# Shaping a minibinder against a general stress protein 17M-like domain

Our target was a general stress protein 17M-like domain-containing protein, of which this sequence may be a single domain: MKPAVKEFHDDTELMAEVRRQASSGISKHDLYVVSHDDDRTERVAGATDANEPADLNELVGTRYTKKGEELRAIFEEFDFSSDEASDLEEKLDHGKILLLINT

We started from a 64-residue minibinder: SRPVAYGIIDFLIEASEEYRASGRRPSVRLYYKFQLAKLVKKYRRYLTPEEIRFLVRLFDFLFQ

Computed backbone of the complex, before any changes:
Amino acid sequence: MKPAVKEFHDDTELMAEVRRQASSGISKHDLYVVSHDDDRTERVAGATDANEPADLNELVGTRYTKKGEELRAIFEEFDFSSDEASDLEEKLDHGKILLLINT
Amino acid sequence: SRPVAYGIIDFLIEASEEYRASGRRPSVRLYYKFQLAKLVKKYRRYLTPEEIRFLVRLFDFLFQ
């Protein structure tokens, strides 16, 4: 079961969409913000009370040395395939910010 | 003082009640798995590897 994905270049447009989804009745704990930059993700998620996903390294004992590996692992936790996770991570590499809607 | 692990156990028990009340929605399960990951990372220096493995097993049991 994979979340719906909406991609944005503009943080303000993503924040407006989070508010729109919440107003339609979607729980904010079902809304996740993902970008390649941790500070950007934290700032945008915090401004809207959307979630940040977490890497699971400490739970499983895996260590990543590259941000791209961490991001792909996070997408796989949302049930994306390895290929889909790579495609999403590539969008983040090009400056996109993603909203995941995981009802 | 109280071990950090007991605080996380209490959190998981309460979260599992919300998960069951939601109808065992996979989205709620994942939300709490991320919350567990954040707690373990935050308190890592106060947790042994054995305690972390126990918390993971407890999560799997409570959130089945």
């Amino acid at each position: 079961m994979k979340p719906a994905v909406k991609e944005f270049h503009d943080d303000t447009e993503l924040m407006a969409e989070v508010r729109r989804q919440a107003s339609s009745g979607i729980s904010k704990h079902d809304l996740y913000v993902v970008s390649h930059d941790d500070d950007r993700t934290e700032r945008v998620a915090g401004a809207t009370d959307a979630n940040e996903p977490a890497d699971l390294n400490e739970l499983v004992g895996t260590r990543y040395t590259k941000k791209g590996e961490e991001l792909r692992a996070i997408f796989e936790e949302f049930d994306f395939s390895s290929d889909e996770a790579s495609d999403l991570e590539e969008k983040l590499d090009h400056g996109k910010i993603l909203l995941l809607i995981n009802t | 003082s109280r071990p950090v692990a007991y605080g996380i156990i209490d959190f998981l028990i309460e979260a599992s009640e919300e998960y069951r009340a939601s109808g065992r929605r996979p989205s709620v399960r994942l939300y709490y798995k991320f919350q567990l990951a954040k707690l373990v990372k935050k308190y890592r220096r106060y947790l042994t590897p054995e305690e972390i493995r126990f918390l993971v097993r407890l999560f799997d049991f409570l959130f089945q």

The site ran from the target's H29, D30 and C-terminal N102 and T103, across a patch formed by Y32, P53, A54 and F78 beside E77, to L56, E58 and L59. The binder met it mainly with its second helix. All structures and changes in binding here were predicted, and none was measured. In each trial, a script made replacements in the incumbent, the best binder so far.

## Along the second helix

Trial 1 combined L30R, F34E and V40L, and the modelled interface deteriorated sharply. Binder L30 had rested on target E77 and F78, F34 on the central patch, and V40 on target L59. No reliable pose emerged, perhaps because charges had replaced hydrophobic anchors.

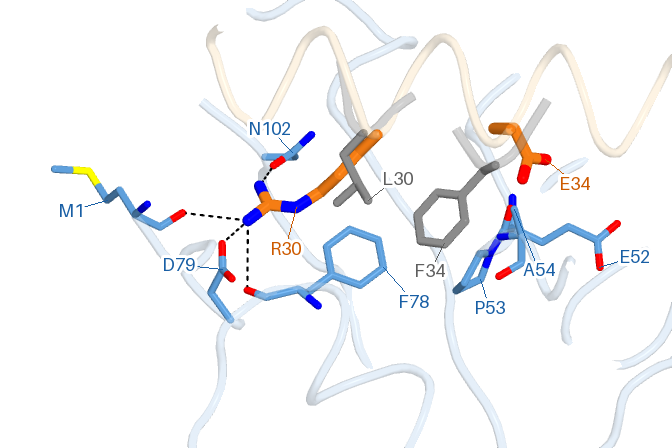
L30R and F34E near target P53, A54 and F78, with old side chains gray, new ones orange and target residues blue. Here and below, any dashes link polar atoms that lie close in one sampled model; the text goes by what most predictions agree on, which may be fewer bonds.

In trial 2, S27N, L30K and R44Y underperformed in silico. Binder N27 kept serine's hydrogen bonds but lost its packing on target N102 and T103, while K30 bonded to the backbone of target E77. Tyrosine could not sustain R44's salt bridge to target E58, a plausible cost.

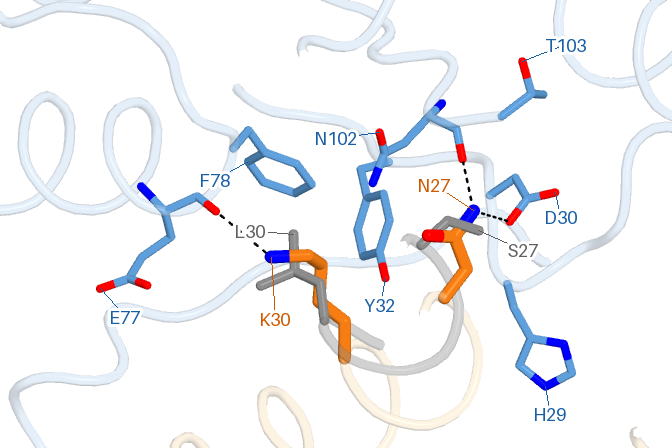
S27N and L30K near target D30, E77, F78 and N102.

Trial 3, P26D with V28A, was predicted to be helpful and became the incumbent. Neither position touched the target steadily, before or after. Elsewhere, binder Y31 gained a hydrogen bond to target H29 while K33 lost its salt bridge to target E77, so the contacts offered no clear explanation.

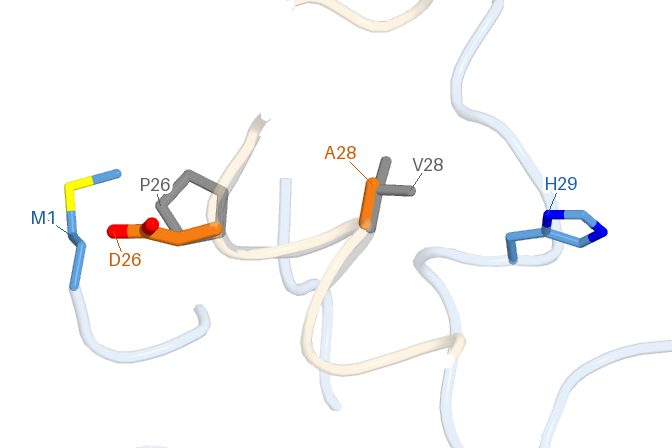
P26D and V28A with target M1 and H29.

## The central patch

Trial 4 brought Y31H, F34I and A37T, and a large predicted loss. Binder Y31 had lain against target H29 and N51, F34 against the patch, and A37 against target L59. The model found no convincing pose; β-branched isoleucine and threonine may have fitted this helical face poorly.

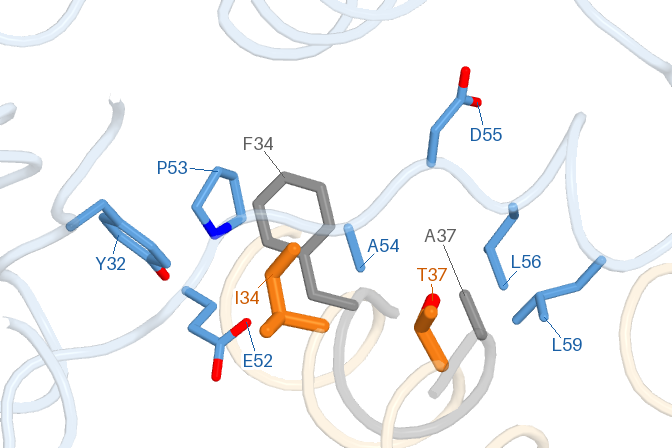
F34I and A37T near target Y32, P53, A54 and L59.

With L30K, F34V and R44N in trial 5, the modelled interface deteriorated badly. Binder K30 still touched target F78, but valine reached only P53 of the patch, and N44 let go of target E58. The shorter side chains probably lacked reach.

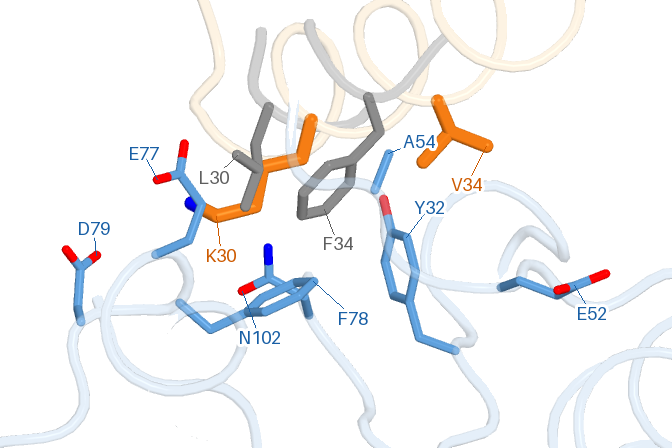
F34V and L30K near target Y32, A54 and F78.

Trial 6 tried R25K, F34Y and A37E, which were predicted to be very harmful. Binder R25 had held target D30 by a salt bridge and the T103 backbone by a hydrogen bond. Lysine offered fewer bonding directions, and glutamate put charge where A37 had met target L59, but without a dependable pose these remained guesses.

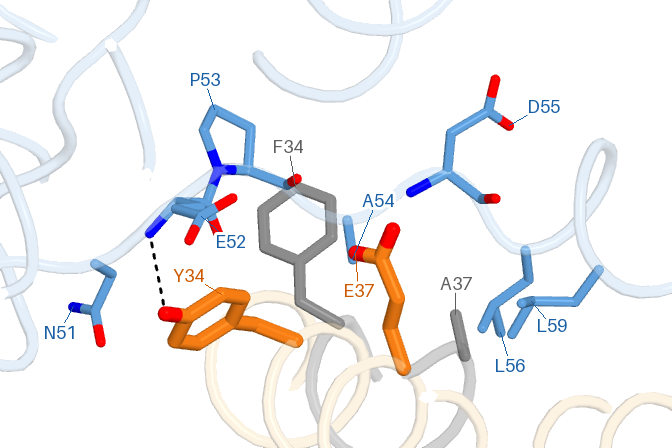
F34Y and A37E near target P53, A54 and L59.

In trial 7, D26P, F34Q and K38Q outperformed in silico and were carried forward. The restored proline made no steady contact, and binder Q38 kept lysine's hydrogen bond to the target E52 backbone. Binder Q34 gave up packing on target Y32 and L56 but hydrogen-bonded to E77 and the A54 backbone, suggesting that a flexible amide suited the patch's polar rim.

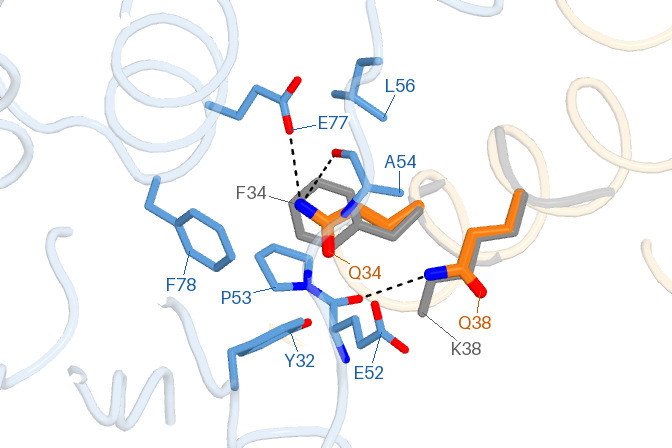
F34Q and K38Q near target E52, A54, E77 and F78.

Trial 8, with A5F, A28I and Q34F, fell far behind in silico. Binder positions 5 and 28 stayed clear of the target. The returning ring regained target Y32 and L56 but forfeited glutamine's hydrogen bonds, and binder S27 lost target T103. Broader packing apparently did not compensate.

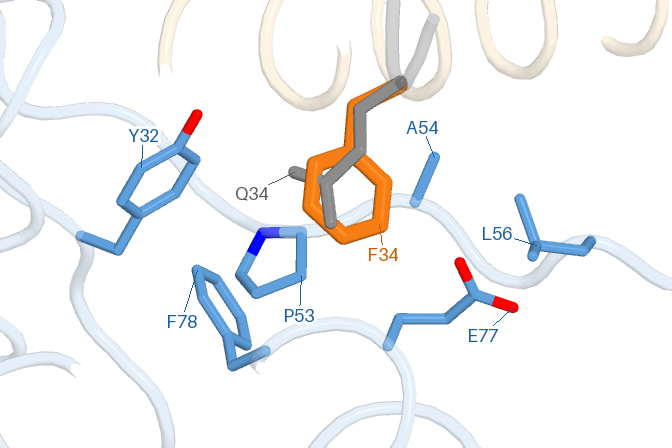
Q34F near target Y32, P53, A54, L56 and F78.

## The target's C-terminus and the neighbouring patch

For trial 9, S27A, Y31I and L36I were predicted to be strongly harmful. Binder S27 had bonded to the target T103 backbone, Y31 to target H29, and L36 had packed on target L59. No trustworthy pose remained. Isoleucine could not supply tyrosine's hydrogen bond, though no single replacement could be blamed.

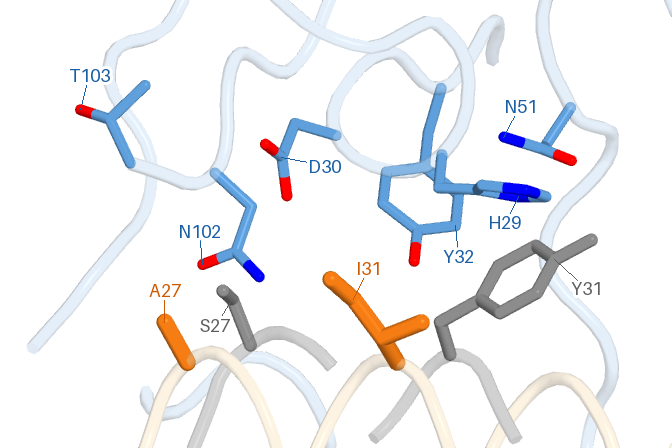
Y31I and S27A near target H29, N51, N102 and T103.

Trial 10 paired R25E with S27G, and the modelled interface deteriorated greatly. Binder E25 lost arginine's hold on target D30 and T103, as one might expect of an acid facing an acid. Glycine only grazed target D30, Y32 and N102, where serine had packed against the terminus.

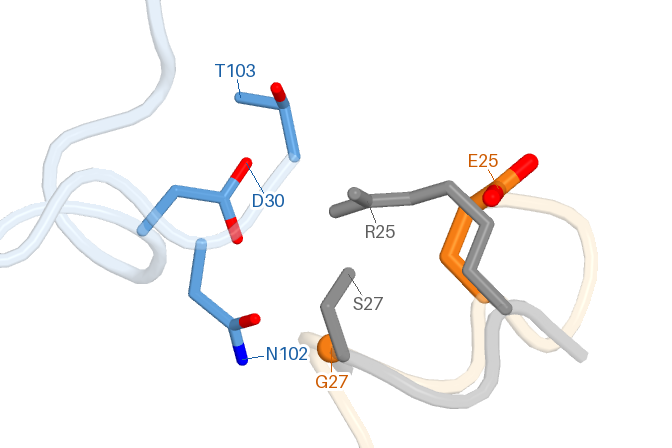
S27G and R25E near target D30, N102 and T103.

A28I, Q34F and R44L, in trial 11, underperformed by a wide margin in silico. Binder I28 now touched target H29, but Y31 lost its hydrogen bond there. Phenylalanine again traded hydrogen bonds for packing, and L44 abandoned the target E58 backbone. The lost polar contacts may have outweighed the added hydrophobic ones.

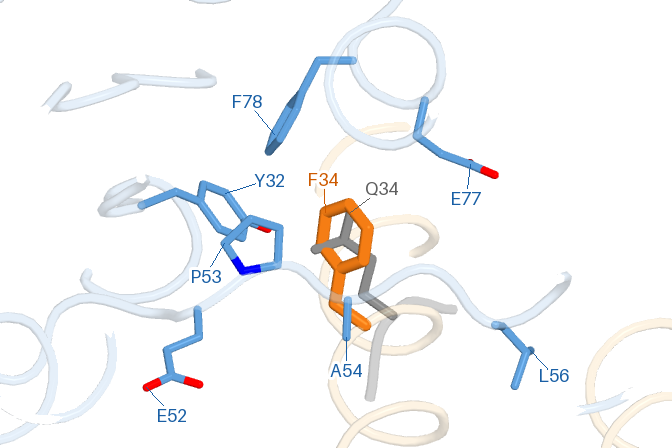
Q34F near target Y32, A54, E77 and F78.

Trial 12 introduced R25Y, Y31N and A37Y, at a heavy predicted cost. The pose shifted, and binder Y25 lost target D30 and T103. Binder N31 bonded to target D30, Y32 and N102 instead of H29, while Y37 spread beyond target L56 and L59 to bond with E77. These new contacts may simply have reflected a displaced helix.

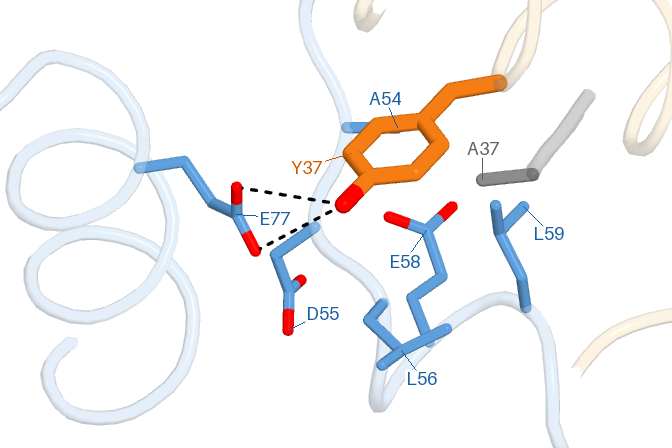
A37Y near target D55, L56, L59 and E77.

In trial 13 we saw Q34Y, Q38Y and I52V, and a much poorer modelled interface. Binder Y34 covered the patch without glutamine's hydrogen bonds, and Y38 lost the target E52 backbone, scarcely reaching A54. Binder V52 only brushed target L59, on which isoleucine had packed. Each replacement had given something up.

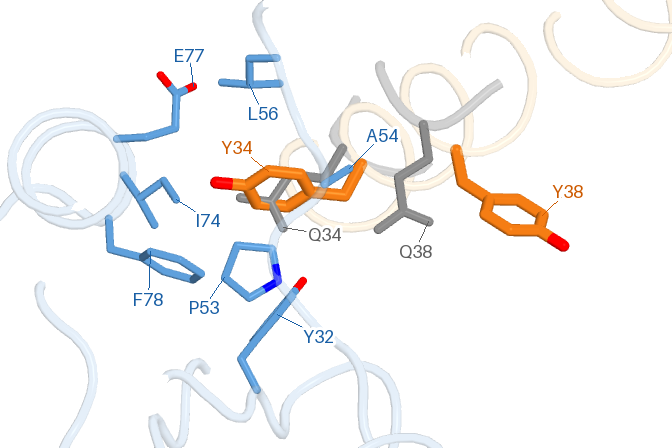
Q34Y and Q38Y near target Y32, P53, A54 and F78.

## From the terminus to the leucines

Trial 14 made S27A, K33L and Q34M; the modelled interface improved, giving a new incumbent. Binder A27 still packed on target N102 and T103 without serine's hydrogen bond. Binder L33 kept target L56 but released L59, and M34 exchanged glutamine's hydrogen bonds for packing on target Y32. So those bonds were dispensable, and what methionine shared with glutamine, a slender, flexible chain, may have mattered more.

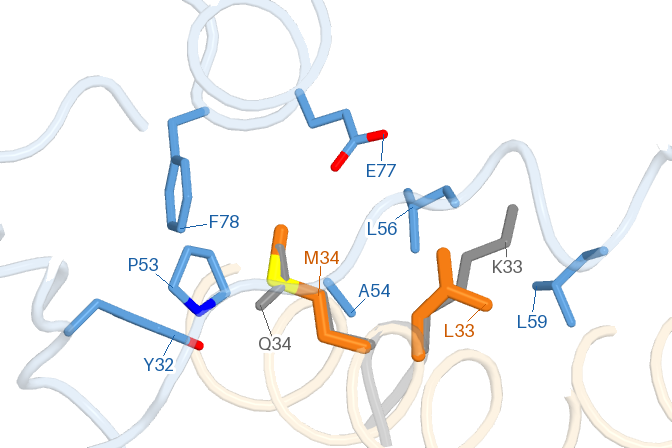
Q34M and K33L near target Y32, P53, L56 and F78.

P26R with L33Q, trial 15, was predicted to be very harmful. Binder R26, unlike proline, reached the target, forming a salt bridge with D79, and Q33 added a hydrogen bond to target E77 while keeping L56. But the pose moved, parting binder R25 from target D30 and A27 from the terminus, probably a poor exchange.

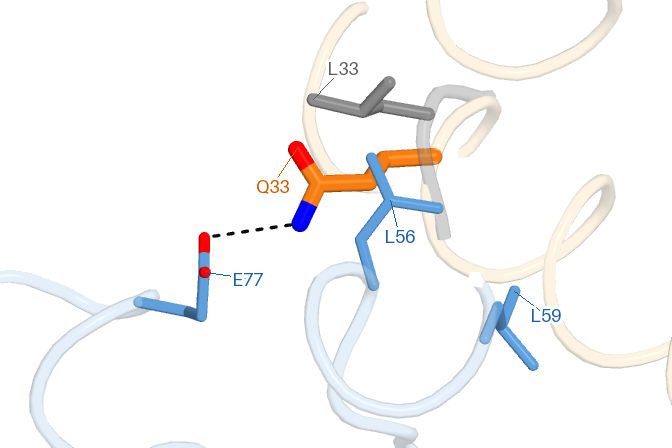
L33Q near target L56, L59 and E77.

Trial 16, with R25P, L30F and A37T, underperformed severely in silico and yielded no credible pose. Proline could not reproduce R25's salt bridge to target D30. The other replacements added bulk where binder L30 had met target F78 and A37 had met target L56 and L59, possibly crowding them.

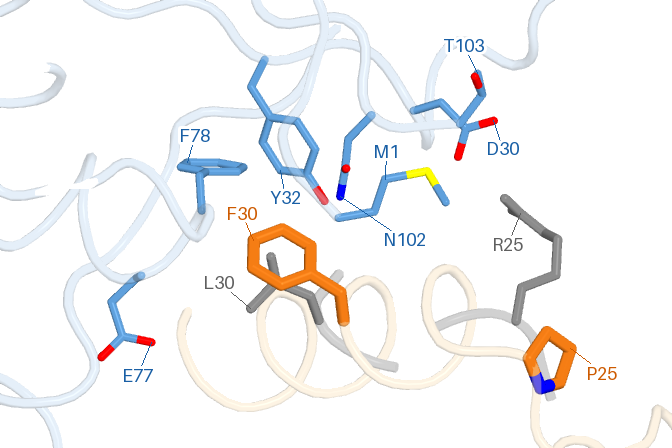
L30F and R25P near target D30, F78 and T103.

When trial 17 applied R25H, K41R and V56L, predicted binding dropped steeply. Binder K41 had packed on target E58 and V56 on target L59, and both replacements were conservative. With no reliable pose, we could only suspect histidine, shorter than arginine and mostly uncharged.

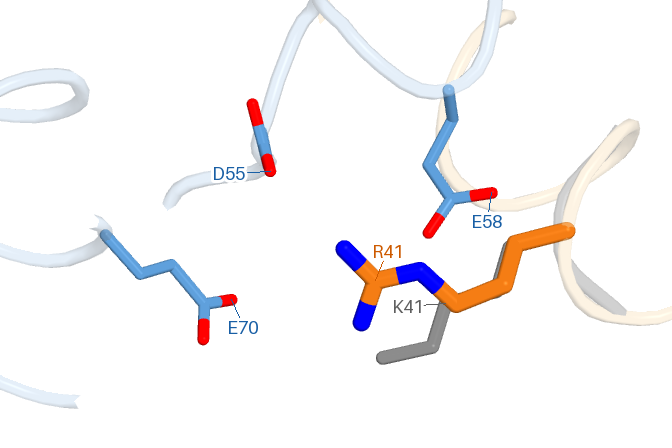
K41R, laid onto the earlier design's pose, near target D55, E58 and E70.

Trial 18 combined R25H, A27L and Q38F, and was predicted to be highly harmful. Again the pose was uncertain. Histidine was unlikely to hold target D30 as arginine had, leucine may have crowded target N102 and T103, and phenylalanine lacked Q38's means of bonding to the target E52 backbone.

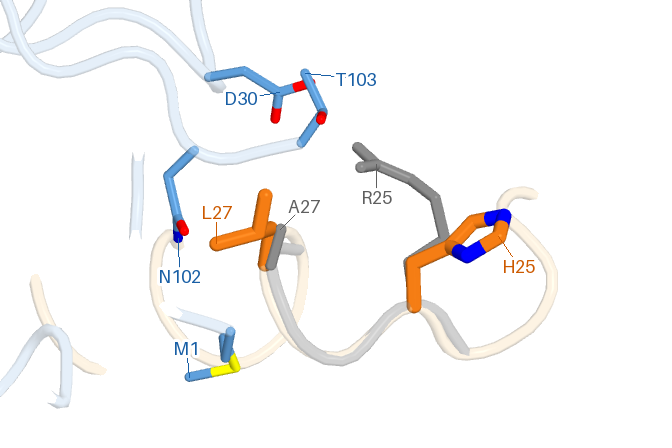
A27L and R25H, laid onto the earlier design's pose, near target D30, N102 and T103.

## What this target wants

The best design came from trial 14: SRPVAYGIIDFLIEASEEYRASGRRPAARLYYLMQLAQLVKKYRRYLTPEEIRFLVRLFDFLFQ

It differed from the start by S27A, V28A, K33L, F34M and K38Q, and far outperformed it in silico, with a confidently modelled interface.

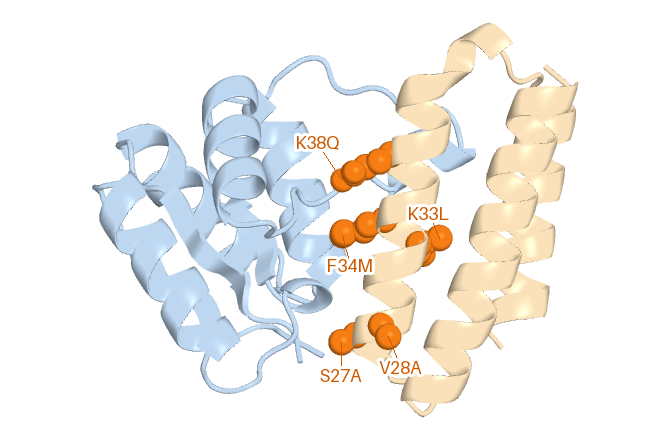
The final complex, with the target pale blue, the binder pale orange and side chains that differ from the start as orange spheres.

Replacements always came in groups, so individual preferences remained inferences. The predictions favored binder R25 against target D30 and T103, a small alanine or serine at 27 beside the terminus, and Y31 against target H29. Every variant that replaced R25 or Y31 fared far worse.

In the middle, they favored binder L30 on target F78, L33 on target L56, and a flexible, unbranched, neutral methionine or glutamine at 34, ahead of rings, β-branched residues or an acid. Further along, they favored a small A37 among the hydrophobic residues around target L59, a hydrogen-bond donor at binder 38 for the target E52 backbone, and R44 for target E58. They disfavored bulk at binder 27, 37 and 38, and new contacts gained at the price of shifting the pose.